Minibinder design against an archaeal AbiEii/AbiGii family protein

A tryptophan on a β-strand, flanked by charged side chains and loops, is the landmark of this site on an archaeal nucleotidyl transferase of the AbiEii/AbiGii toxin family.

Target sequence: MVKFKILDNKLTINKSITKLDQFALDVIGIIKKYTKYVIISGYVSIFFGRARATEDIDMFISEFPYEQFTKMYDEFVEKGFEFTIDNPNDLYFEYLLNKTPINIWRKGFPLLRMEIKLSRKPSQNQVLLNPIRIQLNEKEILFADIESQIAYKRYIAKSEKDLEDARHLEIVFEDIDKEKIKYFKRIFEKEL

Starting binder sequence: MKMTPQQRRLFRFFRRDYRRFRKAYRKIERDDDDDNEEDIEELRSLFYRLIIIAEDIIKAMKQ

Predicted structure:
């Protein structure tokens, strides 16, 4: 059984790059130039070997100025991506700032999407500012704190799929910090 | 029950893109041109956006 160990918030992984991984890296490669991001939810579990499919990858970002958002939007469009709304003003003000996640996909391939939402709650800001740095071959992916994902899946989301994801993460990571899980549980419950 | 402001905005976006979809479809019908691949690609793109906006509407209606 493969076990992962995080040292100083960093983990180096050498693996074959899937289509899902490549899509994430492509989107991240643009977003990271404009704002802070962190990958969350199902893709985190799948990246570490959870044997299930997903068509959505989720991330939180920090809010950043509209002018910078339009530059990011234009770069995505120039590189062959599409958004839920093809007007950057509406996308920013009516979707992103208005608690509606935005979706990005490669033109012609909408079944694989990145869902992007602003970090708004203290717990989300904490995860965004203190990510796990995954060195995937020669590239970097920033993932949400593993204990935070376990806590969220077990105590907030709680679907059968979420509980299975949480169990998987508990099995494949060395030195899961149970006190950290309790900490995130308390914060998430307060924020309900 | 009255729609929430969020629901109203999402329906507005859906209606706008639906009009664009209809316009694109009518253009393809009128031209009857074998070289309309670019127009068909636009139609597919609008259709995918409509599907995603519809998903957003369904989520908002459950709140």
């Amino acid at each position: 059984m493969v076990k992962f160990k995080i040292l100083d918030n960093k983990l180096t992984i050498n693996k074959s790059i899937t289509k899902l991984d490549q899509f994430a890296l492509d989107v991240i490669g643009i977003i990271k130039k404009y704002t802070k991001y962190v990958i969350i939810s199902g893709y985190v579990s799948i990246f570490f070997g959870r044997a299930r499919a997903t068509e959505d990858i989720d991330m939180f970002i920090s809010e950043f100025p509209y002018e910078q958002f339009t530059k990011m939007y234009d770069e995505f469009v120039e590189k062959g991506f599409e958004f839920t709304i093809d007007n950057p003003n509406d996308l920013y003000f009516e979707y992103l700032l208005n608690k509606t996640p935005i979706n990005i996909w490669r033109k012609g391939f909408p079944l694989l999407r990145m869902e992007i939402k602003l970090s708004r709650k203290p717990s989300q800001n904490q995860v965004l500012l203190n990510p796990i740095r995954i060195q995937l071959n020669e590239k970097e992916i920033l993932f949400a704190d593993i204990e935070s994902q376990i806590a969220y899946k077990r105590y907030i989301a709680k679907s059968e799929k979420d509980l299975e994801d949480a169990r998987h993460l508990e099995i494949v990571f060395e030195d899961i910090d149970k006190e950290k899980i309790k900490y995130f549980k308390r914060i998430f419950e307060k924020e309900l | 029950m009255k729609m929430t402001p969020q629901q109203r905005r999402l329906f507005r976006f859906f209606r706008r893109d639906y009009r664009r979809f209809r316009k694109a479809y009518r253009k393809i019908e009128r031209d009857d041109d074998d070289d309309n691949e670019e127009d068909i690609e636009e139609l597919r793109s609008l259709f995918y956006r409509l599907i995603i906006i519809a998903e957003d509407i369904i989520k908002a209606m459950k709140q």

The binder had 63 residues, so every residue numbered higher belongs to the target. Its helix 1 lay against target I85, D86, D90, E94 and Y95, while helix 2 crossed the strands bearing E82, W105 and R113. All structures and outcomes were computed, and none was checked by experiment. Each variant was built on and compared with the reference, the best design up to that point.

1. With R16E introduced, the predicted affinity of the binder for the target fell. R16 on helix 1 had formed a salt bridge with target D90. The variant could not be placed reliably, so repulsion between the new glutamate and D90 is only a likely explanation. The starting design remained the reference.

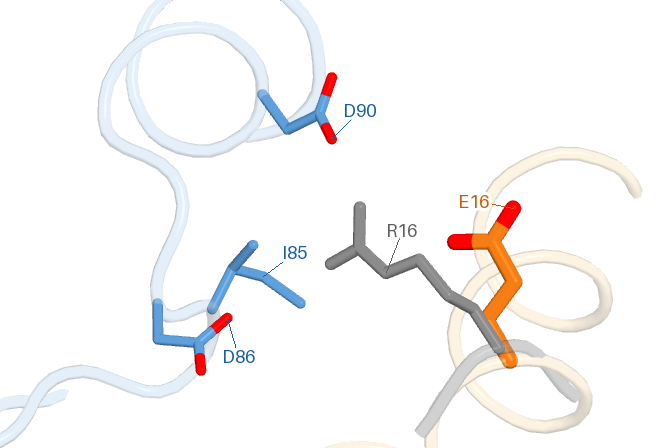
R16E beside target I85, D86 and D90, with the old side chain in gray, the new one in orange and target residues in blue. Each close-up shows one of several predicted models, with close polar atoms joined by dashes; the description keeps to bonds found in a majority of the models.

2. With D17F, the binder was predicted to grip the target better. D17 on helix 1 had put a negative charge close to target D86, whereas phenylalanine rested against I85 and D86. Relieving repulsion and covering nonpolar surface probably both helped. Binder R49 also traded its packing against T84 and D86 for a hydrogen bond to the T84 backbone. D17F was carried forward.

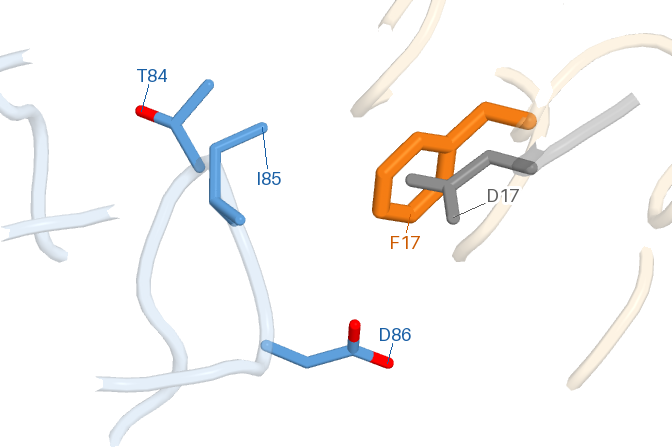
D17F with target T84, I85 and D86.

3. For the R49Q+K59R variant, the computed verdict was an impaired binder. On helix 2, glutamine 49 still reached target W105 and the F83 backbone, but lost the salt bridge to E82 and the hydrogen bond to the T84 backbone. R59 paired with target E115 as lysine had, making position 49 the likelier cause. Neither substitution was kept.

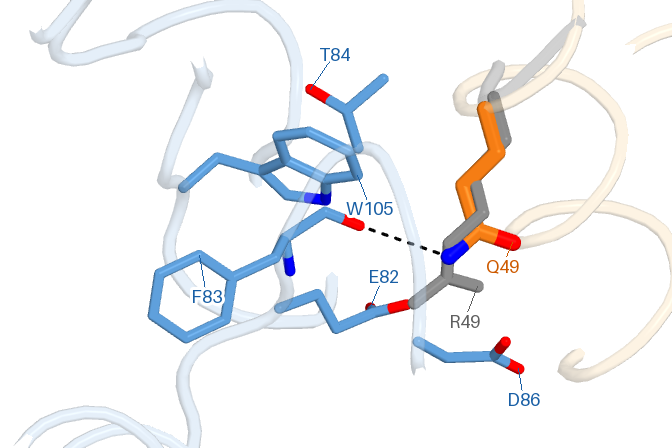
R49Q with target E82, F83, T84, D86 and W105.

4. The I52W+I53W+K59I mutant was expected to bind far less avidly than the reference. On helix 2, W52 kept target W105 and R113 but left T84 for L111 and the P110 backbone, while W53 left I85 for T84 and Y95. I59 met P101 in place of the E115 salt bridge. The whole binder shifted, and its R9 lost the salt bridge to E94. The indole rings may have been too bulky, and the variant was dropped.

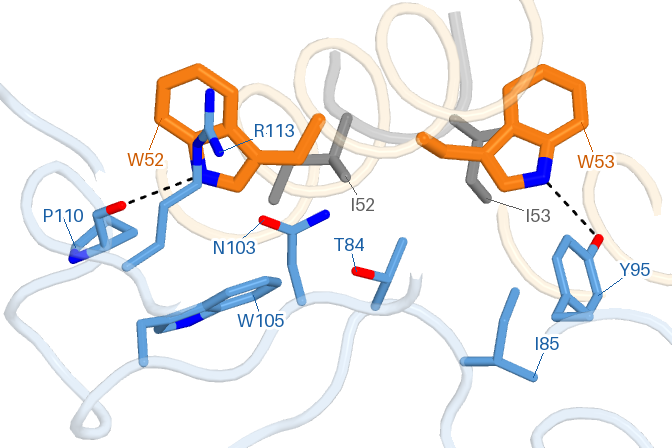
I52W+I53W with target T84, I85, Y95, N103, W105, P110 and R113.

5. Compared with the reference, the binder carrying E41D+I52V showed a gain in predicted affinity. On helix 2, E41 had only grazed target G108, and D41 made no lasting contact. V52 retained T84, W105 and R113 and added N103, while binder R49 packed against E82, T84 and D86 but lost its T84 backbone bond. The smaller valine may have seated the helix better, though it was not tested alone. Both substitutions were kept.

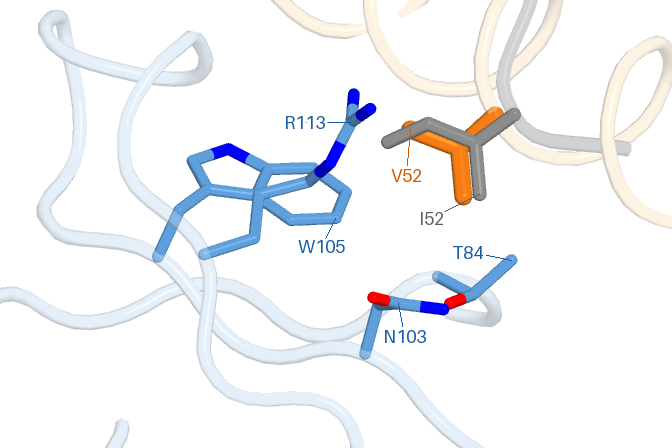
I52V with target T84, N103, W105 and R113.

6. With Q6K+F17Y+Q63E introduced, modelled affinity rose. Y17 preserved the ring's packing against target I85 and D86 and added hydrogen bonds to the side chain and backbone of D86. On helix 1, K6 kept the bond to the K99 backbone but lost that to T100, and terminal residue 63 had no stable partner before or after. The tyrosine hydroxyl was a plausible but unproven source of the gain. All three substitutions entered the reference.

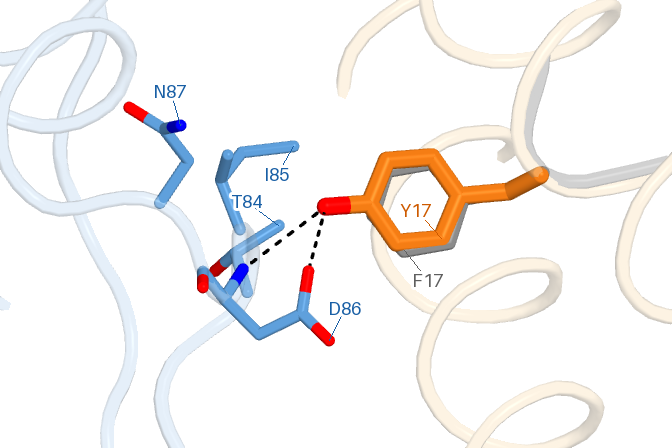
F17Y with target T84, I85, D86 and N87.

7. With V52W, the binder was predicted to grip the target worse. Tryptophan stayed against target W105 and R113 and reached L111, but gave up T84 and N103. Binder E55 also lost its salt bridge to R113. The large ring apparently could not settle where valine had fitted, and V52 was retained.

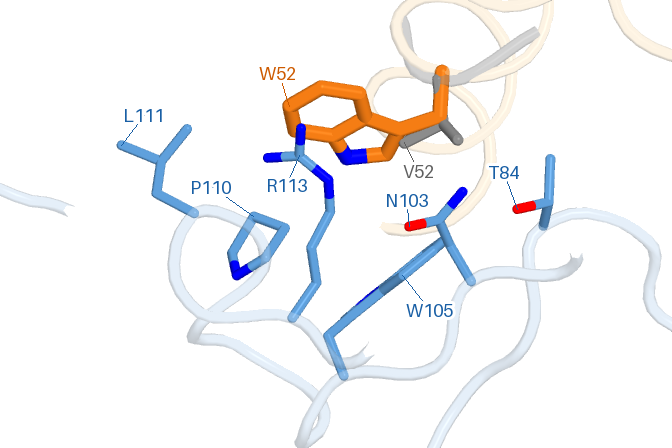
V52W with target T84, N103, W105, P110, L111 and R113.

8. The R49N variant was judged an impaired binder in the prediction. Arginine had lain along target E82, T84, D86 and W105, pairing with the E82 charge and bonding to the F83 backbone. Asparagine managed only hydrogen bonds to the F83 and T84 backbone, which seemingly could not replace arginine's reach and charge. R49 stayed.

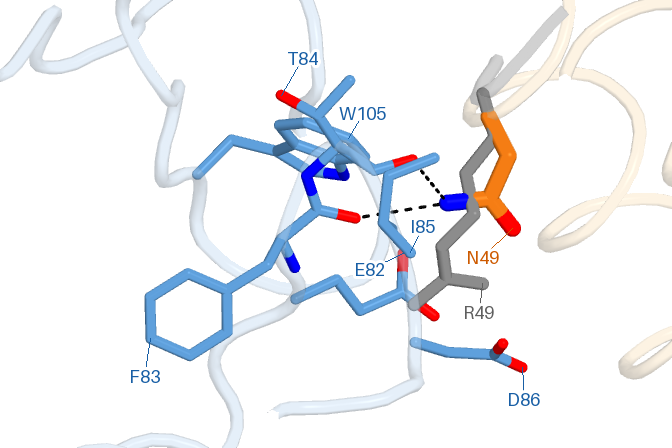
R49N with target E82, F83, T84, I85, D86 and W105.

9. The L10K mutant was expected to bind much less avidly than the reference. Leucine on helix 1 had rested against target Y95, whereas lysine contacted and hydrogen-bonded to T100 instead. The size of the loss suggested that nonpolar cover for the Y95 ring was worth much more than a new polar contact. L10 was kept.

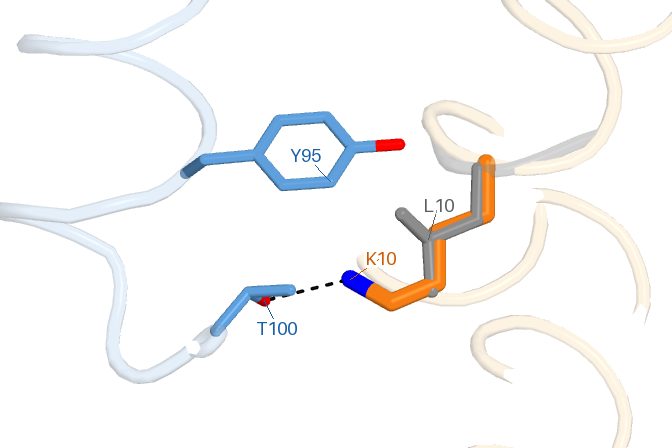
L10K with target Y95 and T100.

10. Relative to the reference, the binder carrying Y17R showed a loss of predicted affinity. Arginine still touched target I85 and replaced tyrosine's packing and hydrogen bonds at D86 with a salt bridge, but binder R16 lost its bridge to D90. An aromatic ring seemed to suit this loop better than another positive charge between binder R16 and R20. Y17 remained.

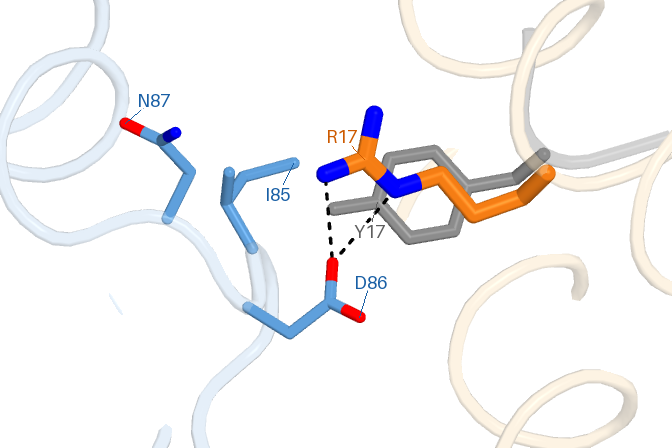
Y17R with target I85, D86 and N87.

11. With K6F+R9I+D56L introduced, computed affinity fell sharply. F6 leaned on target T100 instead of bonding to the K99 backbone. I9 lost the E94 salt bridge and only brushed E94 and N98. On helix 2, L56 exchanged a hydrogen bond to Y95 for packing against Y95, T100 and P101. Nonpolar contact apparently made a poor replacement for these polar links, although no single substitution could be blamed. The reference stood.

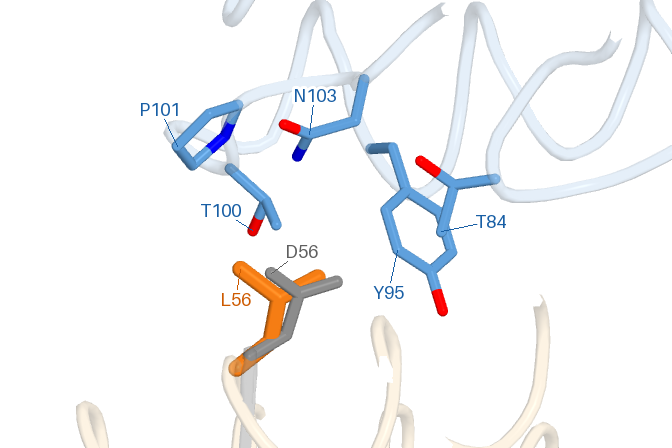
D56L with target T84, Y95, T100, P101 and N103.

12. With D56P, the modelled binder gripped the target worse. Proline touched target T100 but could not reproduce aspartate's hydrogen bond to Y95, and binder K59 lost its salt bridge to E115. Proline lacks a backbone amide hydrogen, so it may also have distorted helix 2. D56 was retained.

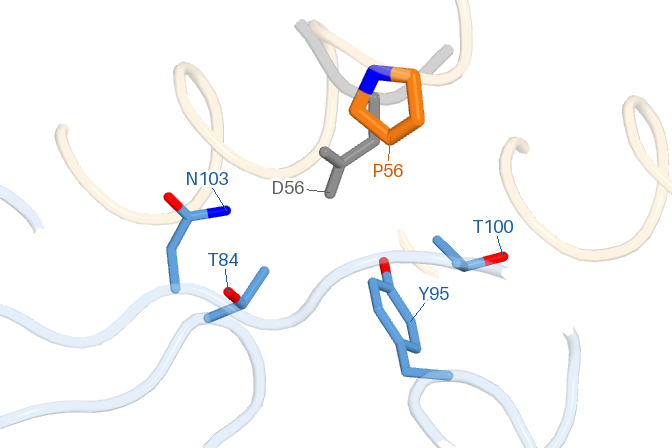
D56P with target T84, Y95, T100 and N103.

13. For the F13N variant, the predicted verdict was impaired binding. F13 on helix 1 had spanned target I85, D90, E94 and Y95, whereas asparagine only touched I85 and hydrogen-bonded to Y95. The salt bridge to E94 passed from binder R9 to R12. A small polar group probably could not fill the space left by the ring, and F13 stayed.

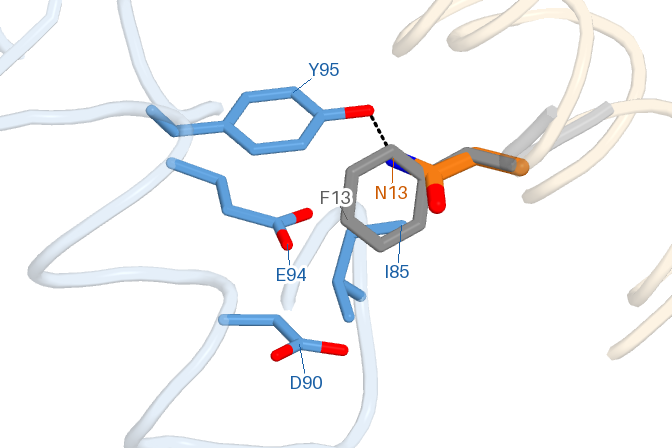
F13N with target I85, D90, E94 and Y95.

14. The Y48F+K59R mutant was expected to bind about as well as the reference. On helix 2, F48 lay against target P110 as tyrosine had, and R59 preserved the salt bridge to E115. This suggested that the hydroxyl at 48 was dispensable and that either basic residue could serve at 59. The reference was left unchanged.

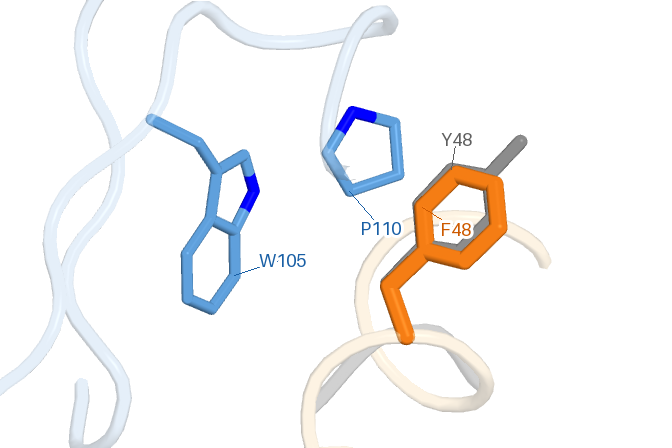
Y48F with target W105 and P110.

15. Against the reference, the binder carrying Y17D+R20K+E55P showed a large loss of predicted affinity. Y17 had engaged target I85 and D86, while R20 and E55 had formed salt bridges with D86 and R113, respectively. No dependable arrangement emerged for the variant, so its contacts could not explain the result. Renewed repulsion at D86 and a proline within helix 2 were both plausible causes. The variant was discarded.

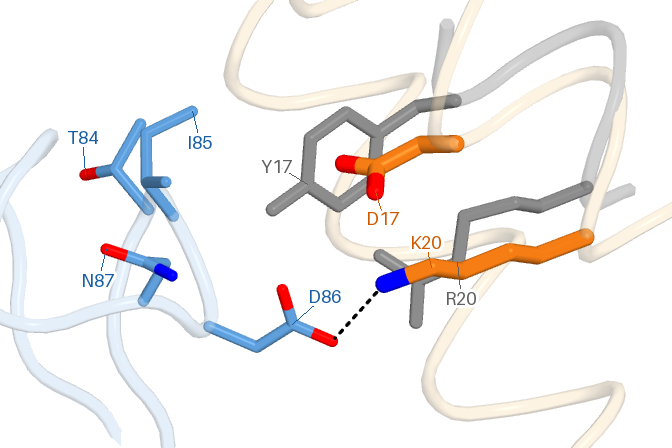
Y17D+R20K with target T84, I85, D86 and N87.

16. With Y17Q introduced, predicted affinity fell. Glutamine found no persistent partner, forfeiting tyrosine's packing against target I85 and D86 and its hydrogen bonds to D86. Binder R49 gained a salt bridge to D86, but that did not make up the difference. The ability to hydrogen-bond seemed insufficient without the ring, and Y17 was kept.

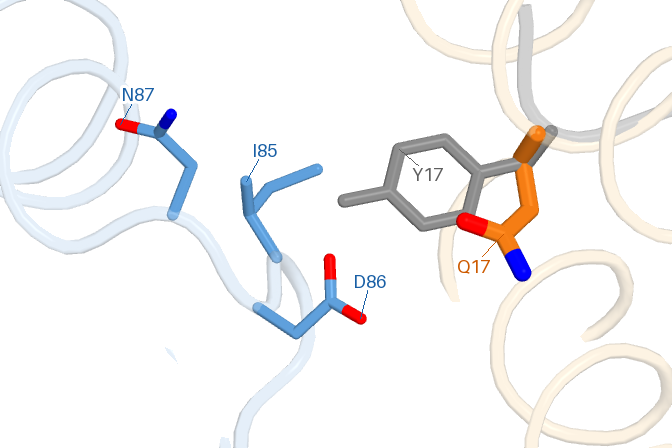
Y17Q with target I85, D86 and N87.

17. With R20L+V52L+D56Y, the binder was predicted to grip the target far worse. L20 lost the salt bridge to target D86, while L52 kept valine's partners. Y56 abandoned Y95 to lie against T100 and P101 and bond to N103 and E115. Binder I53 lost contact with I85, and K59 its bridge to E115. Lost charge pairs and added bulk may both have contributed. None of the substitutions was kept.

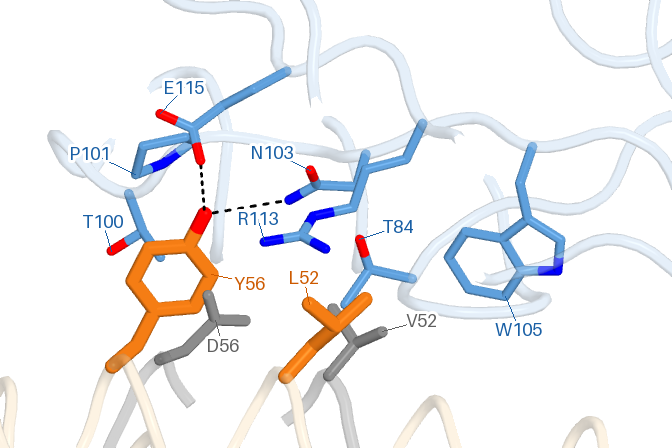
V52L+D56Y with target T84, T100, P101, N103, W105, R113 and E115.

18. The L10I+F13I mutant was expected to bind less avidly than the reference. I10 only skimmed target Y95 and T100, where leucine had packed against Y95, and I13 kept Y95 but lost I85, D90 and E94. Binder D56 gained packing against Y95. Shape therefore seemed to matter as well as hydrophobicity, and the reference stood.

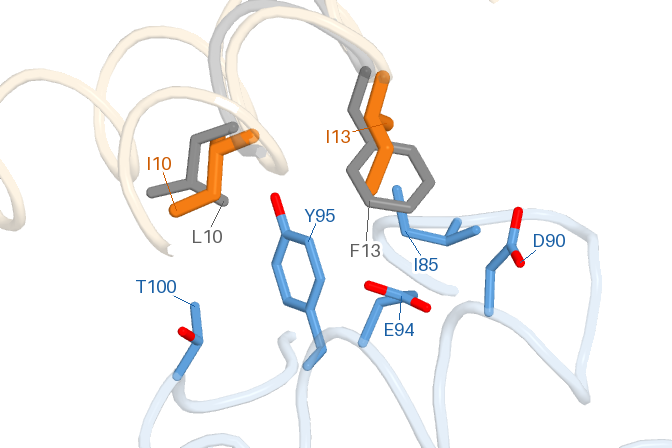
L10I+F13I with target I85, D90, E94, Y95 and T100.

The best design overall was variant 6, carrying Q6K+D17Y+E41D+I52V+Q63E relative to the start. It was predicted to bind far better than the starting design, with a confidently modelled interface.

Final binder sequence: MKMTPKQRRLFRFFRRYYRRFRKAYRKIERDDDDDNEEDIDELRSLFYRLIVIAEDIIKAMKE

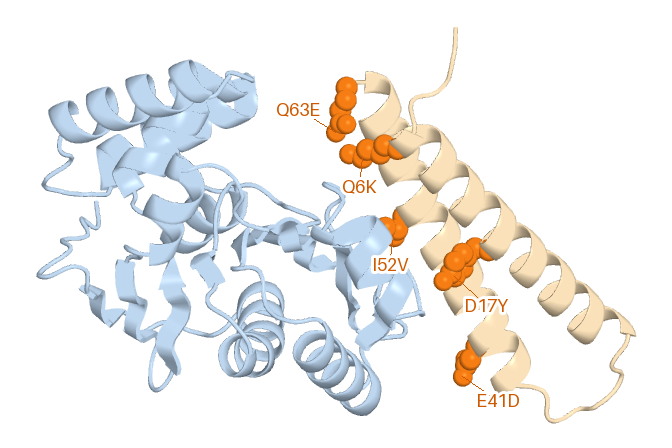
The final complex, with the target in pale blue, the binder in pale orange and side chains that differ from the start as orange spheres.

On binder helix 1, the predictions favored leucine at 10 against target Y95, phenylalanine at 13 between I85 and Y95, and an aromatic ring at 17 over I85 and D86, where tyrosine also supplied hydrogen bonds. Arginines at 9, 16 and 20 surrounded this core and matched target E94, D90 and D86.

On helix 2, they favored arginine at 49 for target E82 and a compact nonpolar residue, such as valine, at 52 beside W105. The best design also set I53 against I85, E55 against R113 and D56 against Y95, although only the last of these was varied alone. Tyrosine or phenylalanine served at 48, and lysine or arginine at 59.

The predictions disfavored acidic residues at 16 or 17, polar replacements at 10 or 13, loss of the ring at 17, a short neutral side chain at 49, tryptophan at 52 and proline in helix 2. They also weighed heavily against combined substitutions that traded salt bridges and hydrogen bonds for hydrophobic bulk.